User: A tryptophan in a loop marks this aromatic-rich site on a bacterial transcriptional regulator. These are the target and a nanobody, each numbered sequentially.

Target: MGDFEVTRRTTIAADPARIHGFIDNFRQWRLWSPWEDADPQLARTYTGPESGLGARYTWRGNRKAGAGAMEIKADAEREIGIELVFEKPFKATNFVTFTLTPTAGGTEVTWRMTGTHSGLMGMLGKVFPIDNLIGKDFDKGLARLKTIAESA

Starting nanobody: QVQLVESGGGSVQAGGSLRLSCAASGRTSSINAMAWFRQAPGKERENVAVINLKTGRTYYAESVKGRFTISRDNAKNTVYLQMNSLKPEDTAVYYCAALKLTTGYYGNPQLTDYWGQGTQVTVSS

Predicted structure:
């Protein structure tokens, strides 16, 4: 259990399988991720399977981008679990899930992240809604995912 | 950069009051929160109080609740710590900190912290 949780949702007019393909392949994240606009110089490395369980993505950038890795640790028809490890500027491990719930008009996608805020960040969180900053990025990413998944 | 200058420390008898000030200068418009910490001899530095500079929301360590009040004067870029009903265990060097939160990648916001030099508070029995 982490000491924070960020969850955002959207409904996408597309089948779960199509949406799953944009999430379980880290190369596809460049089409929708809220963070892919920000550093054209970001070094990206992809190892392991191209998609699904064990697929791994590592980034290394400037001071703002830091460095870290994502690895798919669970891959089911309607759930993708990702371990998200930050190495720089500070080490942390967060746990991410995407849940794909069929609806009458498509799929409800839930993006959830848990982790721990500690030290000065934990203290700031007592008076500043840090998790809302993260959630705004999630909303942006989900909106982009909706756009590409609903396109022909 | 941000520079922080504390003032108002000194010696006082138990039960007395002191008011600390922390004046911030430099690129202060990006600072989200300011805080007071203290460090007694032989102990780790601990947070005493925090204030959100935009909303005024505050947080206090349990050991000082009801006795200490953090406040702000945004026009002067200054925060204060009003310390009432002081006890010998409040004796410490008190530090002001400023905290800047910026957007980070992959859900990892970045925090920059700035610190003052500290001001001594001594409470005698």

How does the nanobody sit?

Reply: Its CDR3 reaches among the target's aromatics, including that tryptophan, W35, while CDR1, CDR2 and framework residues cover the target's stretch from L120 to F128. Every structure and binding effect here is computed, not measured.

User: What happens with N to W at position 32 and Y to L at position 105 of the nanobody?

Reply: The mutant ranks worse than the starting design. W32 meets the target's F128 just as N32 does. L105 still packs, but lacks tyrosine's hydrogen bonds to the target's backbone at A38 and D39, a possible cost.

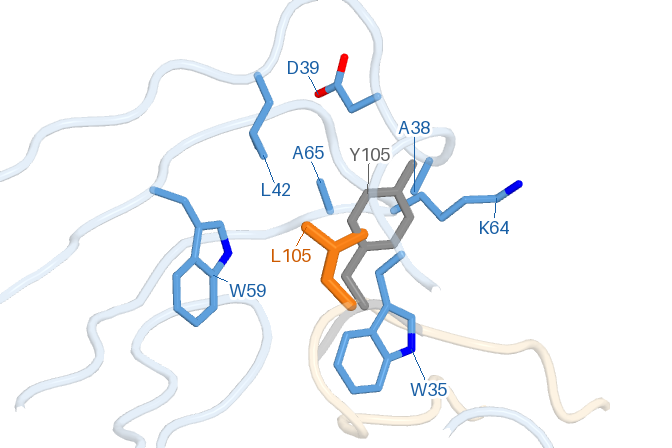
Y to L at position 105 near W35, A38 and D39, with the old side chain gray, the new orange and target residues blue. In every panel, a dashed line is a polar contact in that particular model; the discussion ignores those that don't recur across predictions.

User: And T to I at position 103 with Y to L at position 106?

Reply: Predicted affinity increases, making this the working design. Isoleucine gives position 103 steady packing against the target's L133 and I134. L106 gives up a hydrogen bond to the target's Y57, which the nanobody's Y105 takes over, and reaches W29 and L84 in the aromatic pocket. Either mutation could drive the gain.

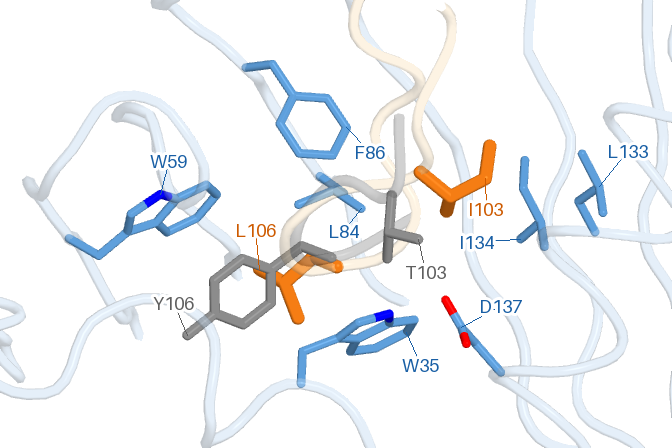
T to I at position 103 and Y to L at position 106, with target W35, L84, L133 and I134.

User: How about Y to R at position 59 and G to R at position 107?

Reply: This is a far poorer predicted binder. R59 puts positive charge beside the target's K126. R107 bonds to the target's backbone at K64 and A65, while the nanobody's Q110 loses its bonds at R63 and K64. Repulsion and crowding may both contribute.

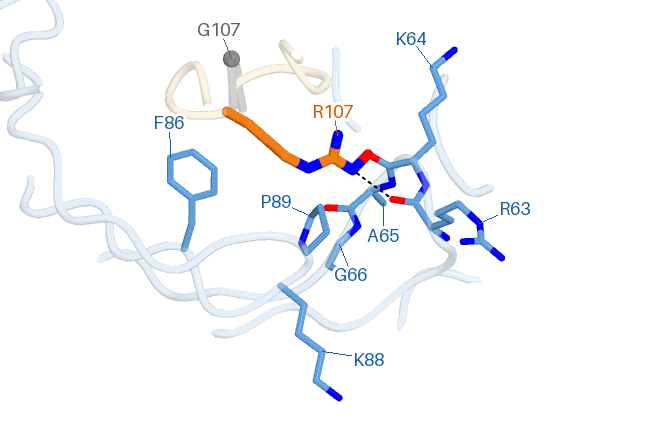
G to R at position 107, with target K64, A65 and F86.

User: What of Y to R at position 105 with G to S at position 107?

Reply: Predicted affinity decreases sharply. R105 forms a salt bridge with the target's E36, but nears the like-charged R44 and loses packing on A38 and L42. S107 hydrogen-bonds to the target's W35 and D137. These new polar contacts apparently cannot offset what is disturbed.

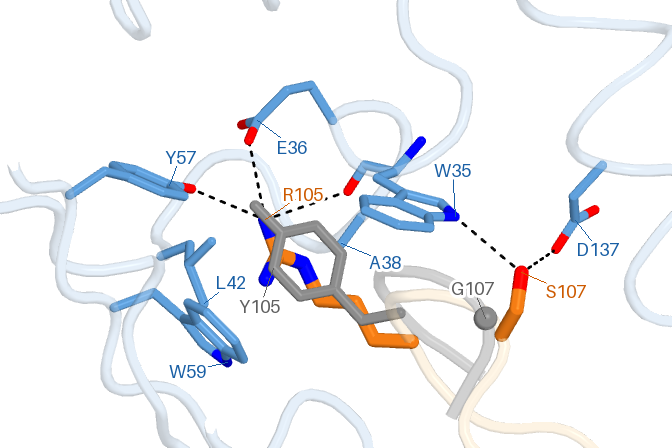
Y to R at position 105 and G to S at position 107, with target W35, E36 and D137.

User: Suppose we take L to N at position 99 and G to A at position 107?

Reply: It ranks far worse, and its placement is too uncertain to read contacts from. Asparagine replaces a hydrophobic partner for the target's L124. Every replacement of G107 so far fares badly, suggesting a need for glycine's smallness or flexibility, though none comes alone.

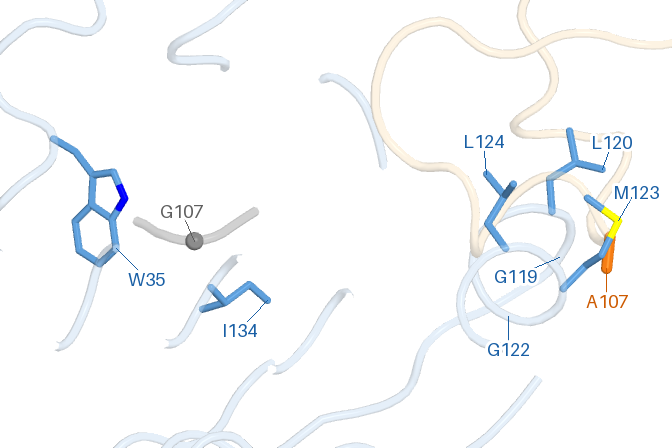
G to A at position 107, laid onto the earlier design's pose, with target W35 and I134.

User: And Y to R at position 105 with L to K at position 111?

Reply: The pair is expected to hurt badly. R105 again trades packing on the target's A38 and L42 for the E36 salt bridge. K111 brings charge against the target's nonpolar L120 and M121. Arginine at 105 is a suspect, being shared by two much poorer mutants.

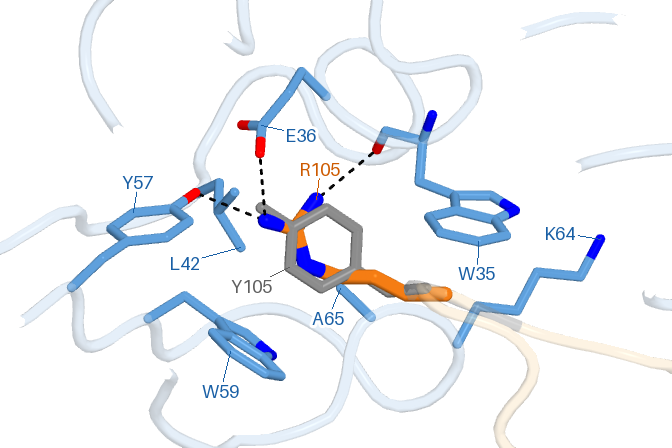
Y to R at position 105, with target E36, L42 and Y57.

User: What about I to E at position 103 and L to W at position 106?

Reply: Predicted affinity decreases. E103 abandons the target's L133 and I134 and sits near D137, another negative charge. The bulkier W106 misses the target's W29 and L84, and the nanobody's Y105 loses its bond to Y57.

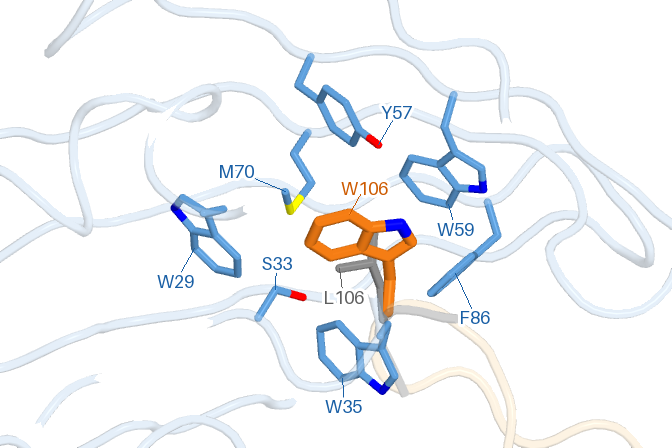
L to W at position 106, with target W29, W35 and Y57.

User: How does N to E at position 32 fare with I to L at position 103 and L to F at position 106?

Reply: That gives a poorer predicted binder. E32 still touches the target's F128, L103 keeps L133 and I134, and F106 retains leucine's partners while adding Y57. The contacts leave the drop unexplained.

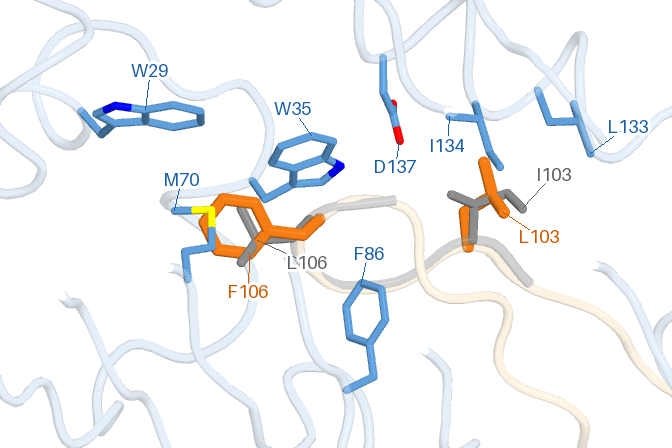
I to L at position 103 and L to F at position 106, with target W35, F86 and I134.

User: And A to V at position 33 with R to K at position 57?

Reply: This ranks better and becomes the working design. Alanine meets only the target's F128, whereas valine also reaches L124 and V127. K57 stays against the target's V127 but drops arginine's bond to the K126 backbone. Fuller hydrophobic packing is a plausible cause, though not isolated.

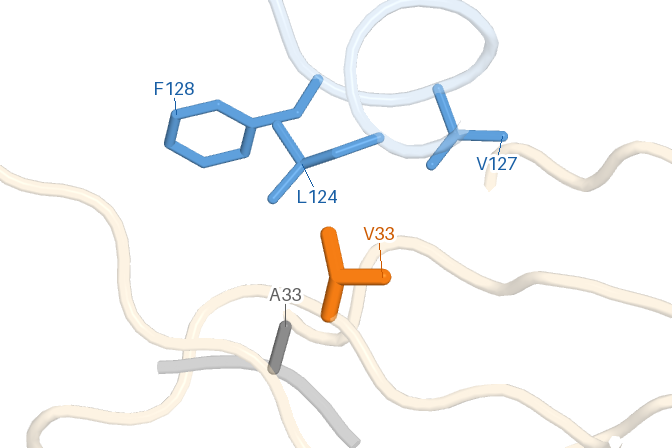
A to V at position 33, with target L124, V127 and F128.

User: What follows from N to M at position 52 and N to Y at position 108?

Reply: Predicted affinity decreases steeply. Methionine forfeits asparagine's hydrogen bond to the target's V127 backbone and moves against F128, while the nanobody's V33 loses both of those partners. That probably outweighs Y108's added contacts with the target's P89 and F90.

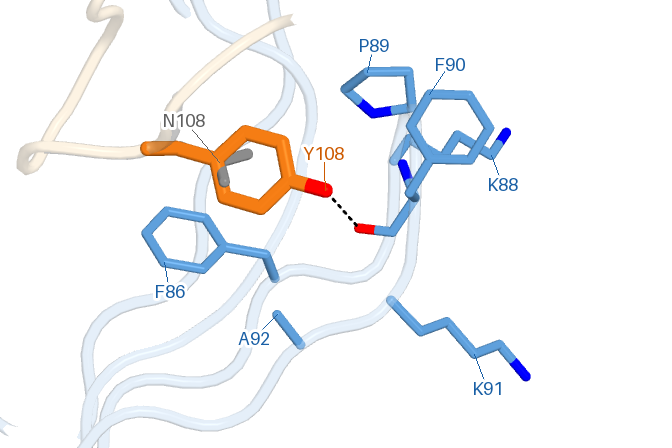
N to Y at position 108, with target F86, P89 and F90.

User: Consider L to Y at position 99, L to I at position 101 and T to D at position 112.

Reply: Together they are expected to help, and the working design takes all three. Y99 shifts from the target's M123 to L120, keeping L124. I101 holds L124 and F128 but leaves M121 and I130. D112 forms a salt bridge with the target's R63, where threonine has no steady contact. That bridge may contribute, as may a new bond from the nanobody's G104 backbone to W35.

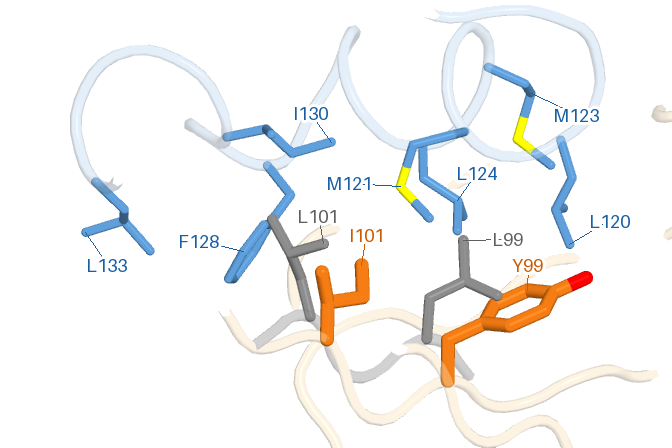
L to Y at position 99 and L to I at position 101, with target L120, L124 and F128.

User: What about N to G at position 108 and Q to V at position 110?

Reply: Predicted affinity is essentially unchanged, so the working design stays. G108 loses a bond to the target's F90 backbone and only grazes F86. V110 rests against the target's K64, which glutamine merely brushes. Neither original side chain looks essential.

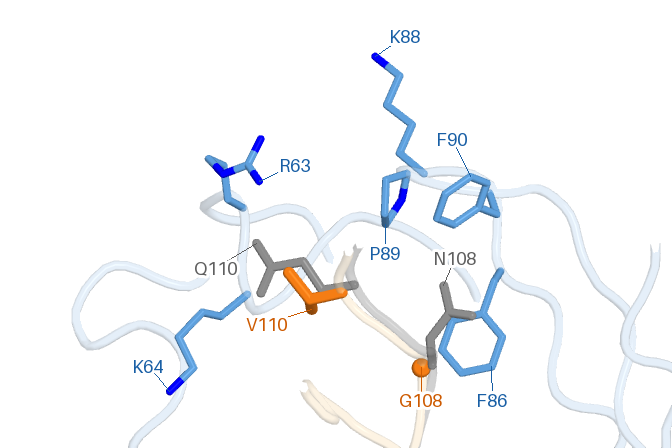
N to G at position 108 and Q to V at position 110, with target K64, F86 and F90.

User: And Y to H at position 105, N to Q at position 108 and L to V at position 111?

Reply: The mutant ranks about level and is not kept. H105 packs less widely, but retains the target's L42 and W59 and the bond to Y57, so a polar ring may suffice. Q108 reproduces asparagine's contacts, and V111 loses only the target's F90.

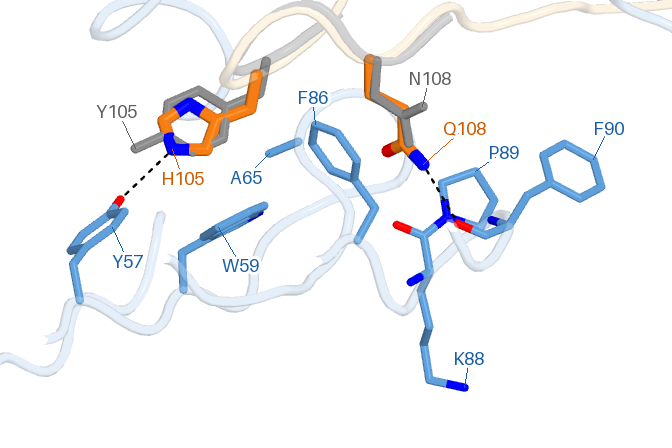
Y to H at position 105 and N to Q at position 108, with target Y57, W59 and F90.

User: How about K to H at position 57, L to Q at position 106 and L to S at position 111?

Reply: It is a comparable predicted binder, leaving the working design in place. H57 loses its predecessor's bond to the target's K126, and S111 only skims L120, M121 and L124. Q106 keeps leucine's pocket partners except W29, hinting that size matters more there than hydrophobicity.

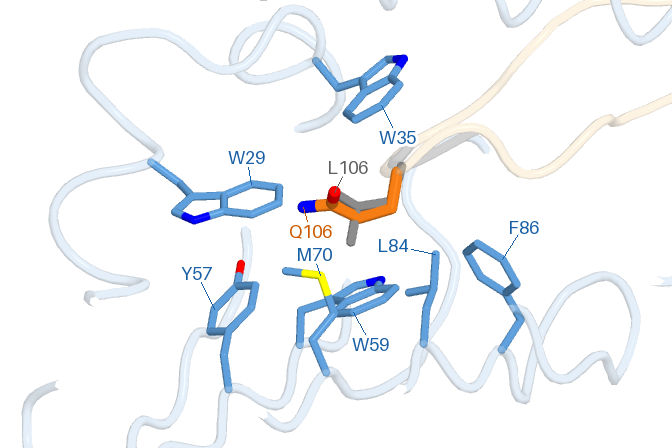
L to Q at position 106, with target W29, W35 and F86.

User: And Y to H at position 99 with L to V at position 111?

Reply: Predicted affinity holds steady, and neither is carried forward. H99 meets the target's L120 and L124 as tyrosine does, while V111 again gives up only F90.

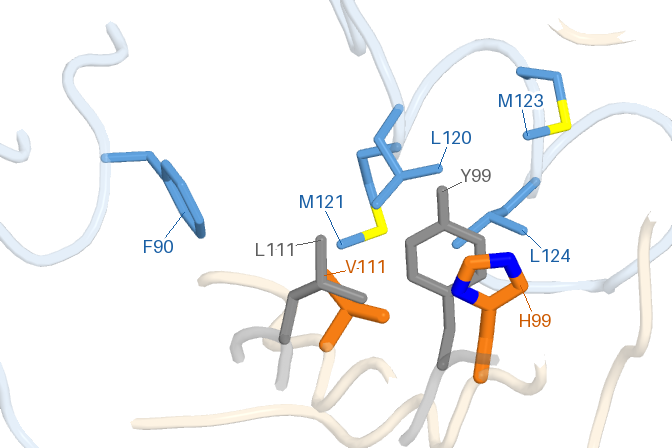
Y to H at position 99 and L to V at position 111, with target L120, M121 and L124.

User: Which design comes out best?

Reply: The one with V33, K57, Y99, I101, I103, L106 and D112. It ranks far better than the start, with a confidently modelled interface.

Final nanobody: QVQLVESGGGSVQAGGSLRLSCAASGRTSSINVMAWFRQAPGKERENVAVINLKTGKTYYAESVKGRFTISRDNAKNTVYLQMNSLKPEDTAVYYCAAYKITIGYLGNPQLDDYWGQGTQVTVSS

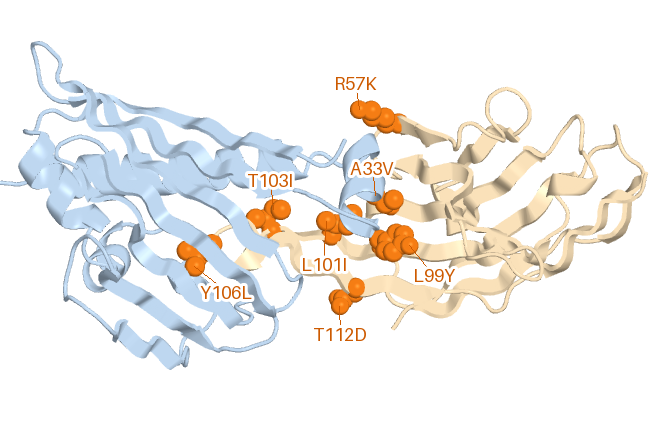
The final complex, target pale blue and nanobody pale orange, with side chains that differ from the start as orange spheres.

User: What does this target want from a binder?

Reply: The predictions favor a medium-sized side chain such as leucine at nanobody position 106, inside the aromatic pocket, flanked by glycine at 107 and a ring at 105 that can hydrogen-bond to the target's Y57. They favor V33, I101 and a ring at 99 along the target's L120 to F128 stretch, I103 against L133 and I134, N52 bonding to the V127 backbone, and D112 opposite R63. Nanobody positions 57, 108, 110 and 111 look more tolerant.

They disfavor arginine at 105, large aromatics at 106, any side chain at 107, and like charges beside the target's K126 or D137. Because the mutations come in groups, each single preference remains an inference.